Substitutions in an antibody Fv modelled against a bacterial STAS domain-containing protein

The target, a bacterial STAS domain-containing protein, has the sequence: MVEVSVEENSVNIKGNIKSIDDYLAVKKSLQDLTDSGCRSIEVCFTDSVSITSSIIGFMLKLINVDKIDLRVSAGDKKLVSLLEELELSRIFQVREL

The starting binder, an antibody Fv, has the sequence: VH: EVQLQQSGAELVKPGASVKLSCTASGFSFIGYFFHWVKQRPEQGLEWIGRILTGSGSTKYDPKFQGKATITADTSSNTAYLQLSSLTSEDTAVYYCARGFDLEYWGQGTTLTVSS VL: DIVLTQSQKFMSTSVGDRVSVTCKASQNVDDFLAWYQQKPGQSPKALIYSAFERYSGVPDRFTGSGSGTDFTLTISNVQSEDLAEYFCQQYLRSPLTFGGGTKLEIK

Folding the sequences together gives this model.
Amino acid sequence: MVEVSVEENSVNIKGNIKSIDDYLAVKKSLQDLTDSGCRSIEVCFTDSVSITSSIIGFMLKLINVDKIDLRVSAGDKKLVSLLEELELSRIFQVREL
Amino acid sequence: EVQLQQSGAELVKPGASVKLSCTASGFSFIGYFFHWVKQRPEQGLEWIGRILTGSGSTKYDPKFQGKATITADTSSNTAYLQLSSLTSEDTAVYYCARGFDLEYWGQGTTLTVSS
Amino acid sequence: DIVLTQSQKFMSTSVGDRVSVTCKASQNVDDFLAWYQQKPGQSPKALIYSAFERYSGVPDRFTGSGSGTDFTLTISNVQSEDLAEYFCQQYLRSPLTFGGGTKLEIK
Repeated sequence: MVEVSVEENSVNIKGNIKSIDDYLAVKKSLQDLTDSGCRSIEVCFTDSVSITSSIIGFMLKLINVDKIDLRVSAGDKKLVSLLEELELSRIFQVREL
Repeated sequence: EVQLQQSGAELVKPGASVKLSCTASGFSFIGYFFHWVKQRPEQGLEWIGRILTGSGSTKYDPKFQGKATITADTSSNTAYLQLSSLTSEDTAVYYCARGFDLEYWGQGTTLTVSS
Repeated sequence: DIVLTQSQKFMSTSVGDRVSVTCKASQNVDDFLAWYQQKPGQSPKALIYSAFERYSGVPDRFTGSGSGTDFTLTISNVQSEDLAEYFCQQYLRSPLTFGGGTKLEIK
């Protein structure tokens, strides 16, 4: 359903995270980067229009507990608007692609 | 261990203002949402608003616009709730909570507004 | 405002039983739904976030399920210390809102 790929310190996500399996795939990719010693991660949602609270919670943990410099790039204005409404744009350092 | 220590009970007269405090320990204060929640037995739990520490950005339930002012002081690791023009409707327990999803809660502060 | 309805205001159960507390949202909240436990005279304690995720230290007999508008908190193998009021809460849209609560009694 969702396609997840990793390039250096970037996790690239195509599609929407909807199922538990989608969540686990994204979480695993992020965890693998932190386990390898990555301190700076870019999460790119190339065409996603939404995001789940579970992924938001995991990314917040990376920032607040693991002290990772995490940045979000979003290709769809609907996702950018959602993150702004949730007041997460500054925390996630959101950029529009 | 995350701790949110709230200020003590307040007994105040109608028309006054009060400033309640929530002092944080066990974590870095900047970069967290701090919420204020009002609880009355018959009205349940009501979200007042929140502040994002660091930026100082706030968001309020429209019902509390003009009544409540939320601030934070990073030098003292303390979030504040100021309530103005107090009436008997403001008599309640007030909680602070931390997190995007309100994970940690303070012990509550009882405010009594009485002549 | 998103209204959260907990249709059962009171529930009675016995130690060892399985009980389910329901919460219905007036509009879609996706998985932005949390559950809290409040014992008499205490502040709320966070149990579940993201509809299904347990906070650290929460016993695994507490499980959350649902998405969108219909949510359930299930307590398996109920213990006497589970006597409390349980609230759902949505955090997708401002203002954040709580359910009216469900008081669980243990006979």

The site is largely helical. Target Ile56, Leu60, Leu86 and Leu88 form a hydrophobic patch under heavy-chain Phe100, flanked by heavy-chain Phe33 and light-chain Phe32. On one side, the light chain hydrogen-bonds to target Ser53 and Ser54 and reaches Ile20 and Tyr23. On the other, target Glu85 and Glu87 meet basic binder side chains. Numbering is sequential along each chain and follows no antibody scheme. All structures and binding effects here are computed and would need experimental confirmation.

With leucine in place of light-chain Glu53, predicted affinity increases relative to the starting design. In CDR-L2, the glutamate hydrogen-bonds to target Tyr23, whereas leucine packs against Tyr23 and Ser54. Nonpolar contact with the tyrosine appears to be worth more than the hydrogen bond. This variant becomes the parent, the best design so far, on which further substitutions are made.

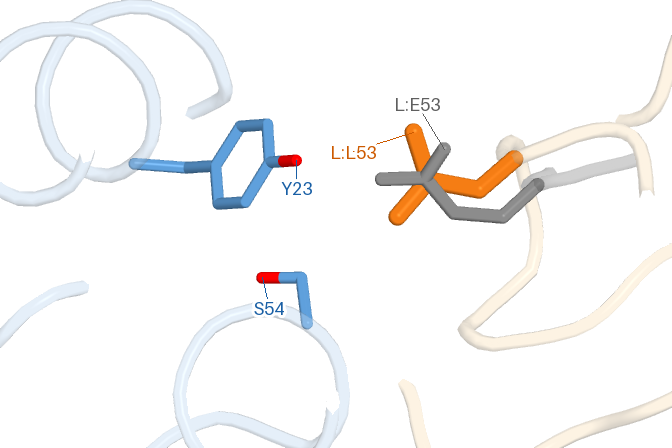
Leucine (orange) in place of light-chain Glu53 (gray), with target Tyr23 and Ser54 (blue). Each close-up shows one of several predicted models, with close polar atoms joined by dashes; the text follows the consensus of the predictions, so the two can differ.

When histidine is modelled in place of light-chain Asp31, the complex is strongly destabilized. This CDR-L1 aspartate lies against target Thr52 and Ser53 and hydrogen-bonds to the backbone of Ser53 and Ser54. The variant cannot be placed reliably on the target, but a bulky ring is plausibly a poor replacement for a carboxylate that accepts bonds from backbone amides.

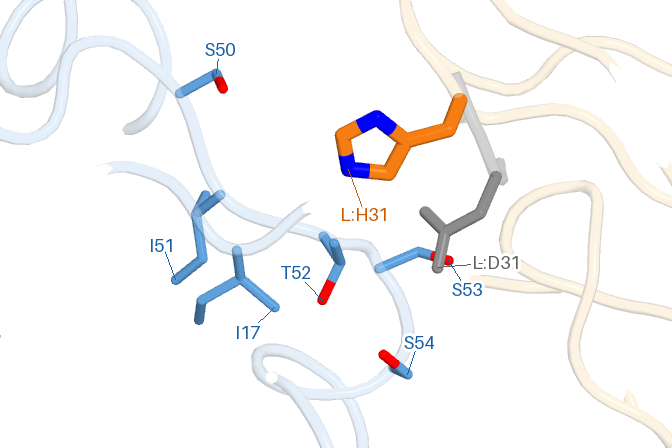
Histidine in place of light-chain Asp31, with target residues including Thr52, Ser53 and Ser54.

If the binder acquires leucine in place of heavy-chain Phe100, the complex is expected to be much less stable. From CDR-H3, phenylalanine spans target Ile56, Leu60, Leu86 and Leu88, while leucine reaches only Ile56 and probably leaves the patch underfilled. Heavy-chain Arg50 and light-chain Asp31 also lose bonds to the target backbone. A new bond from the heavy-chain Gly31 backbone to target Asn64 does not compensate.

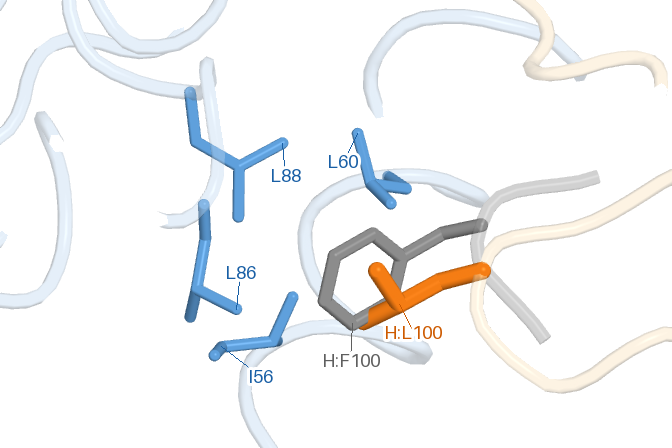
Leucine in place of heavy-chain Phe100, with target Ile56, Leu60, Leu86 and Leu88.

The variant with tryptophan in place of heavy-chain Phe100 is, as modelled, a much weaker binder. Tryptophan keeps the hydrophobic contacts and adds a hydrogen bond to the backbone of target Leu86. However, heavy-chain Arg50 loses its own bond to that backbone, heavy-chain Ser57 its bond to target Glu87, and heavy-chain Phe33 its contact with target Leu88. The larger ring seems to crowd its neighbours.

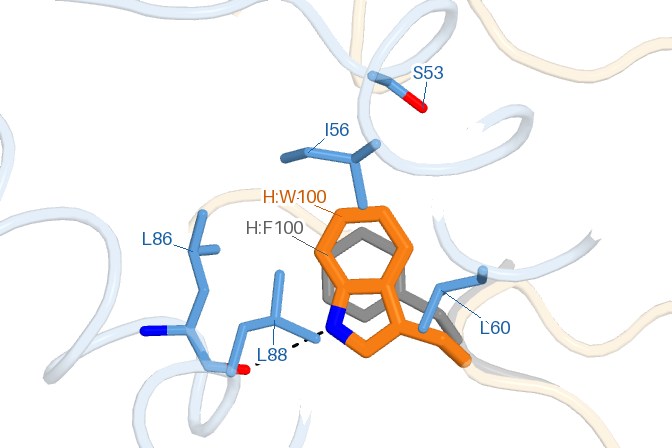
Tryptophan in place of heavy-chain Phe100, with target Ser53, Ile56, Leu60, Leu86 and Leu88.

With valine in place of heavy-chain Phe33 and leucine in place of heavy-chain Phe100, predicted affinity falls sharply. In the parent, Phe33 of CDR-H1 rests on target Glu87, Leu88 and Ile91. The variant has no dependable binding geometry, and because the leucine is already very costly alone, the effect of valine cannot be separated.

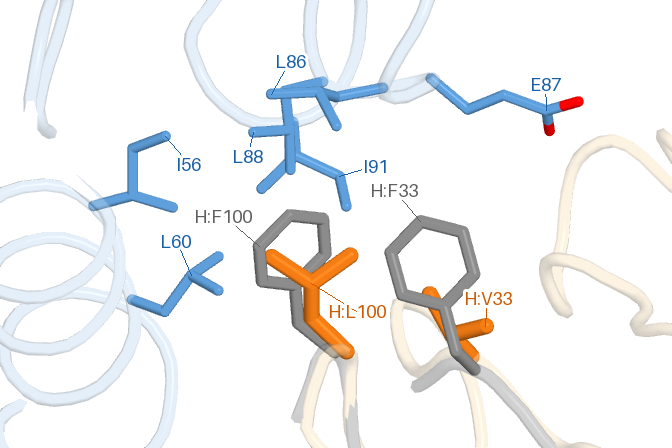
Valine and leucine in place of heavy-chain Phe33 and Phe100, with target Ile56, Leu60, Leu86, Glu87, Leu88 and Ile91.

When tryptophans are modelled in place of light-chain Phe32 and Phe52, the complex is greatly destabilized. Trp32 in CDR-L1 retains contact with target Thr52, Ser53, Ile56 and Leu86, while Trp52 in CDR-L2 keeps target Ile20 and Tyr23 but loses Ser54. Light-chain Ser50 stops packing against target Ser53, although light-chain Asp31 gains hydrogen bonds to it. These mixed changes do not readily explain so large a loss, and neither substitution can be singled out.

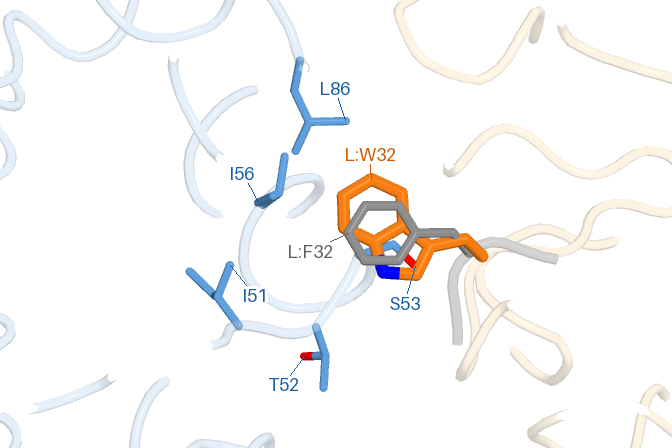
Tryptophan in place of light-chain Phe32, with target Ile51, Thr52, Ser53, Ile56 and Leu86.

Given phenylalanine in place of light-chain Leu53, the complex is predicted to be less stable. The ring touches target Tyr23 and Ser54 as leucine does, but light-chain Asp31 loses its bond to the backbone of that serine. The extra bulk may disturb the adjoining polar contacts.

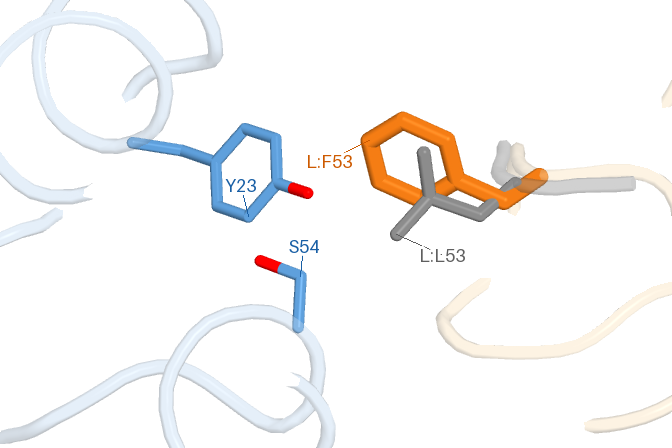
Phenylalanine in place of light-chain Leu53, with target Tyr23 and Ser54.

The variant with aspartate in place of light-chain Leu53 is computed to bind far more weakly. Aspartate loses target Tyr23 and only grazes Ser54. Together with the glutamate and phenylalanine results, this suggests that the position suits a medium-sized nonpolar side chain, and the parent keeps its leucine.

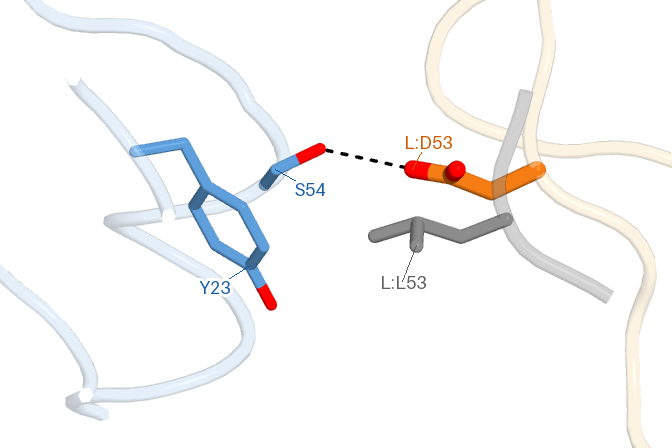
Aspartate in place of light-chain Leu53, with target Tyr23 and Ser54.

With leucine in place of heavy-chain Phe33 and glycine in place of light-chain Arg93, predicted affinity drops far below the parent's. In the parent, the phenylalanine covers target Glu87, Leu88 and Ile91, while the CDR-L3 arginine makes marginal contact with target Glu85. The variant's placement is uncertain. Lost aromatic packing, lost charge or a more flexible loop could each contribute.

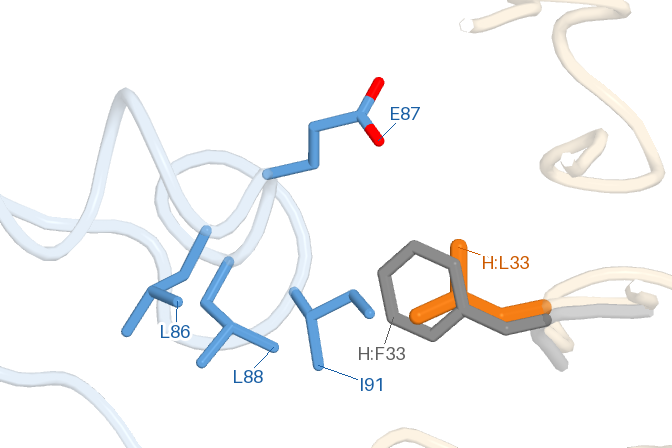
Leucine in place of heavy-chain Phe33, overlaid on the parent's pose, with target Leu86, Glu87, Leu88 and Ile91.

When asparagine is modelled in place of light-chain Ser50, the complex is severely destabilized. This CDR-L2 serine fits against target Ser53 and Ser54, hydrogen-bonding to the side chain of the former and the backbone of the latter. The variant adopts a different pose, with asparagine against the target's own Ser50. The original arrangement probably lacks room for the longer side chain.

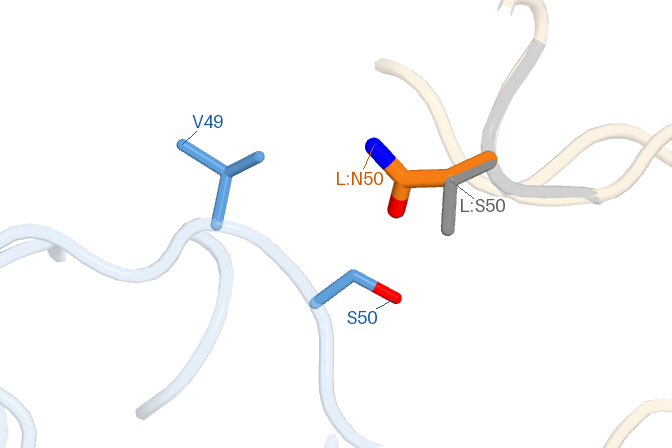
Asparagine in place of light-chain Ser50, with the parent overlaid on the variant's pose beside target Val49 and Ser50.

If the binder acquires serines in place of heavy-chain Asp101 and light-chain Asp30, the complex is expected to be more stable. Neither aspartate, in CDR-H3 and CDR-L1 respectively, contacts the target consistently. Heavy-chain Ser101 does not either, and light-chain Ser30 only brushes target Thr52, so contacts do not explain the gain. Removing negative charge near an acidic target may help, but neither substitution can be credited alone. Both are carried into the new parent.

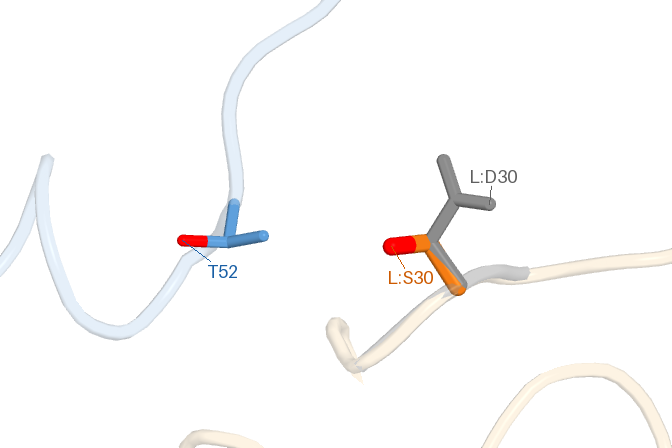
Serine in place of light-chain Asp30, with target Thr52.

The variant with leucine in place of light-chain Phe32 is predicted to be a much weaker binder than this parent. The ring bridges target Thr52 and Ser53 and the hydrophobic Ile56 and Leu86. No trustworthy pose emerges with leucine, which may be too small to span both surfaces.

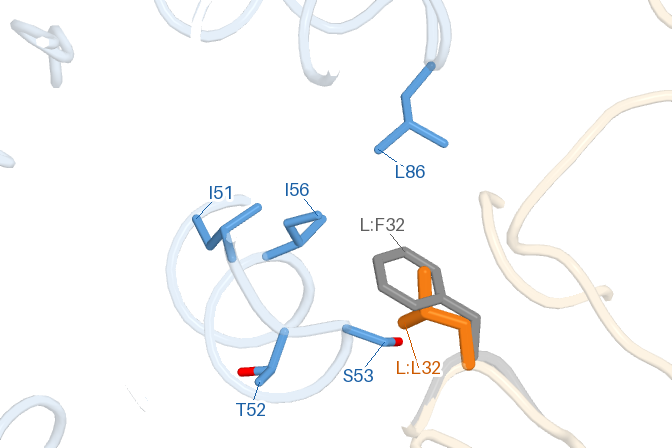
Leucine in place of light-chain Phe32, overlaid on the parent's pose, with target Ile51, Thr52, Ser53, Ile56 and Leu86.

With proline in place of light-chain Asp31, computed affinity decreases steeply. In the parent, the aspartate bonds to the side chain of target Ser54 as well as the backbone of Ser53 and Ser54. The variant's binding mode is unresolved, but proline cannot supply these bonds and may distort the loop. As with histidine, losing the carboxylate is a likely cause.

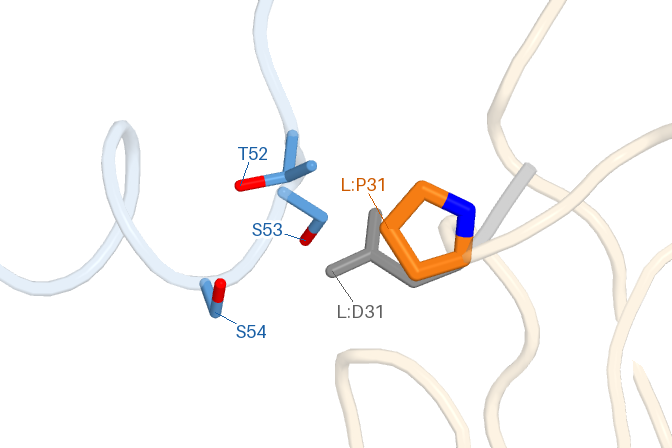
Proline in place of light-chain Asp31, overlaid on the parent's pose, with target Thr52, Ser53 and Ser54.

When isoleucine is modelled in place of light-chain Arg93 and phenylalanine in place of light-chain Leu96, the stability of the complex is essentially unaffected. The arginine's salt bridge to target Glu85 disappears, and neither new CDR-L3 residue makes a lasting target contact, nor does the original leucine. The bridge seems to contribute little, unless phenylalanine offsets its loss indirectly. The parent is retained.

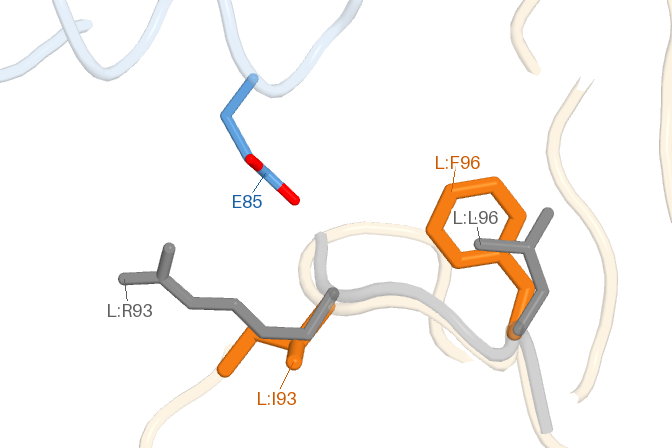
Isoleucine and phenylalanine in place of light-chain Arg93 and Leu96, with target Glu85.

Given aspartate in place of heavy-chain Tyr32 and isoleucine in place of heavy-chain Phe100, the complex is predicted to be far less stable. The CDR-H1 tyrosine's contact with target Asn64 is lost, isoleucine reaches only Leu88 of the target's hydrophobic patch, and heavy-chain Arg50 no longer bonds to the backbone of target Leu86. The reduced coverage resembles that seen with leucine at position 100, although both substitutions may contribute.

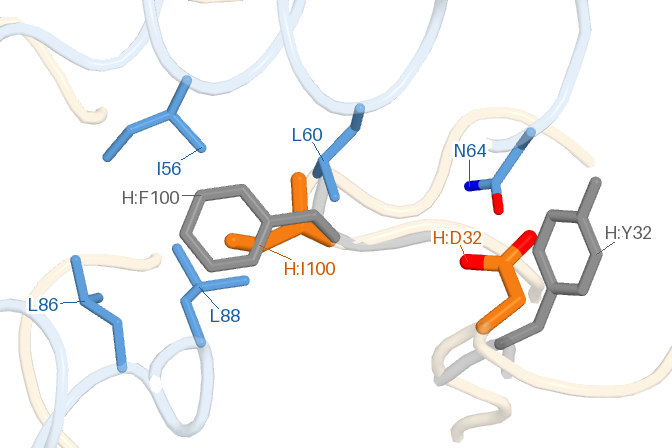
Aspartate and isoleucine in place of heavy-chain Tyr32 and Phe100, with target Ile56, Leu60, Asn64, Leu86 and Leu88.

The best design carries leucine in place of light-chain Glu53 and serines in place of light-chain Asp30 and heavy-chain Asp101. It is predicted to bind far better than the starting design, and its interface is modelled with confidence.

Its sequence is: VH: EVQLQQSGAELVKPGASVKLSCTASGFSFIGYFFHWVKQRPEQGLEWIGRILTGSGSTKYDPKFQGKATITADTSSNTAYLQLSSLTSEDTAVYYCARGFSLEYWGQGTTLTVSS VL: DIVLTQSQKFMSTSVGDRVSVTCKASQNVSDFLAWYQQKPGQSPKALIYSAFLRYSGVPDRFTGSGSGTDFTLTISNVQSEDLAEYFCQQYLRSPLTFGGGTKLEIK

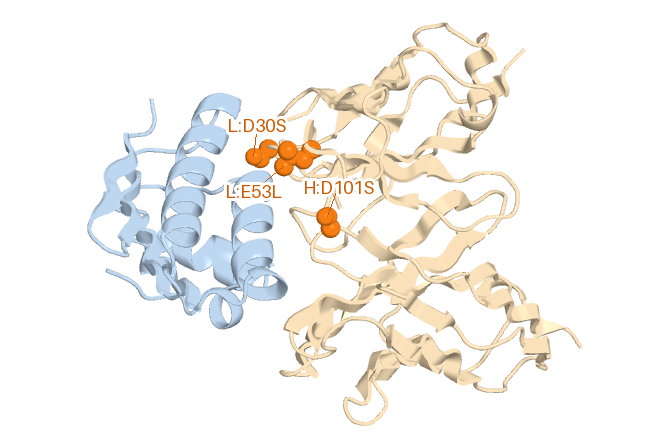
The whole final complex, with the target in pale blue, the binder in pale orange and the substituted side chains as orange spheres.

The predictions favor a binder with phenylalanine at heavy-chain position 100, covering target Ile56, Leu60, Leu86 and Leu88, and another beside it at light-chain position 32. Heavy-chain Phe33 also seems worth keeping, though it is changed only alongside other residues. Around target Ser53 and Ser54, they favor short hydrogen-bonding side chains, namely light-chain Asp31 and Ser50, and against target Tyr23 they favor leucine at light-chain position 53. Heavy-chain Arg50, never itself varied, engages target Leu86 and Glu87 in the best design, whereas the salt bridge from light-chain Arg93 appears dispensable.

The changes to avoid are smaller aliphatic or larger aromatic replacements for the central phenylalanines, and anything that disrupts the hydrogen bonds to the target's serines. The predicted gains come from keeping that core intact and exchanging acidic residues at its margins for uncharged ones.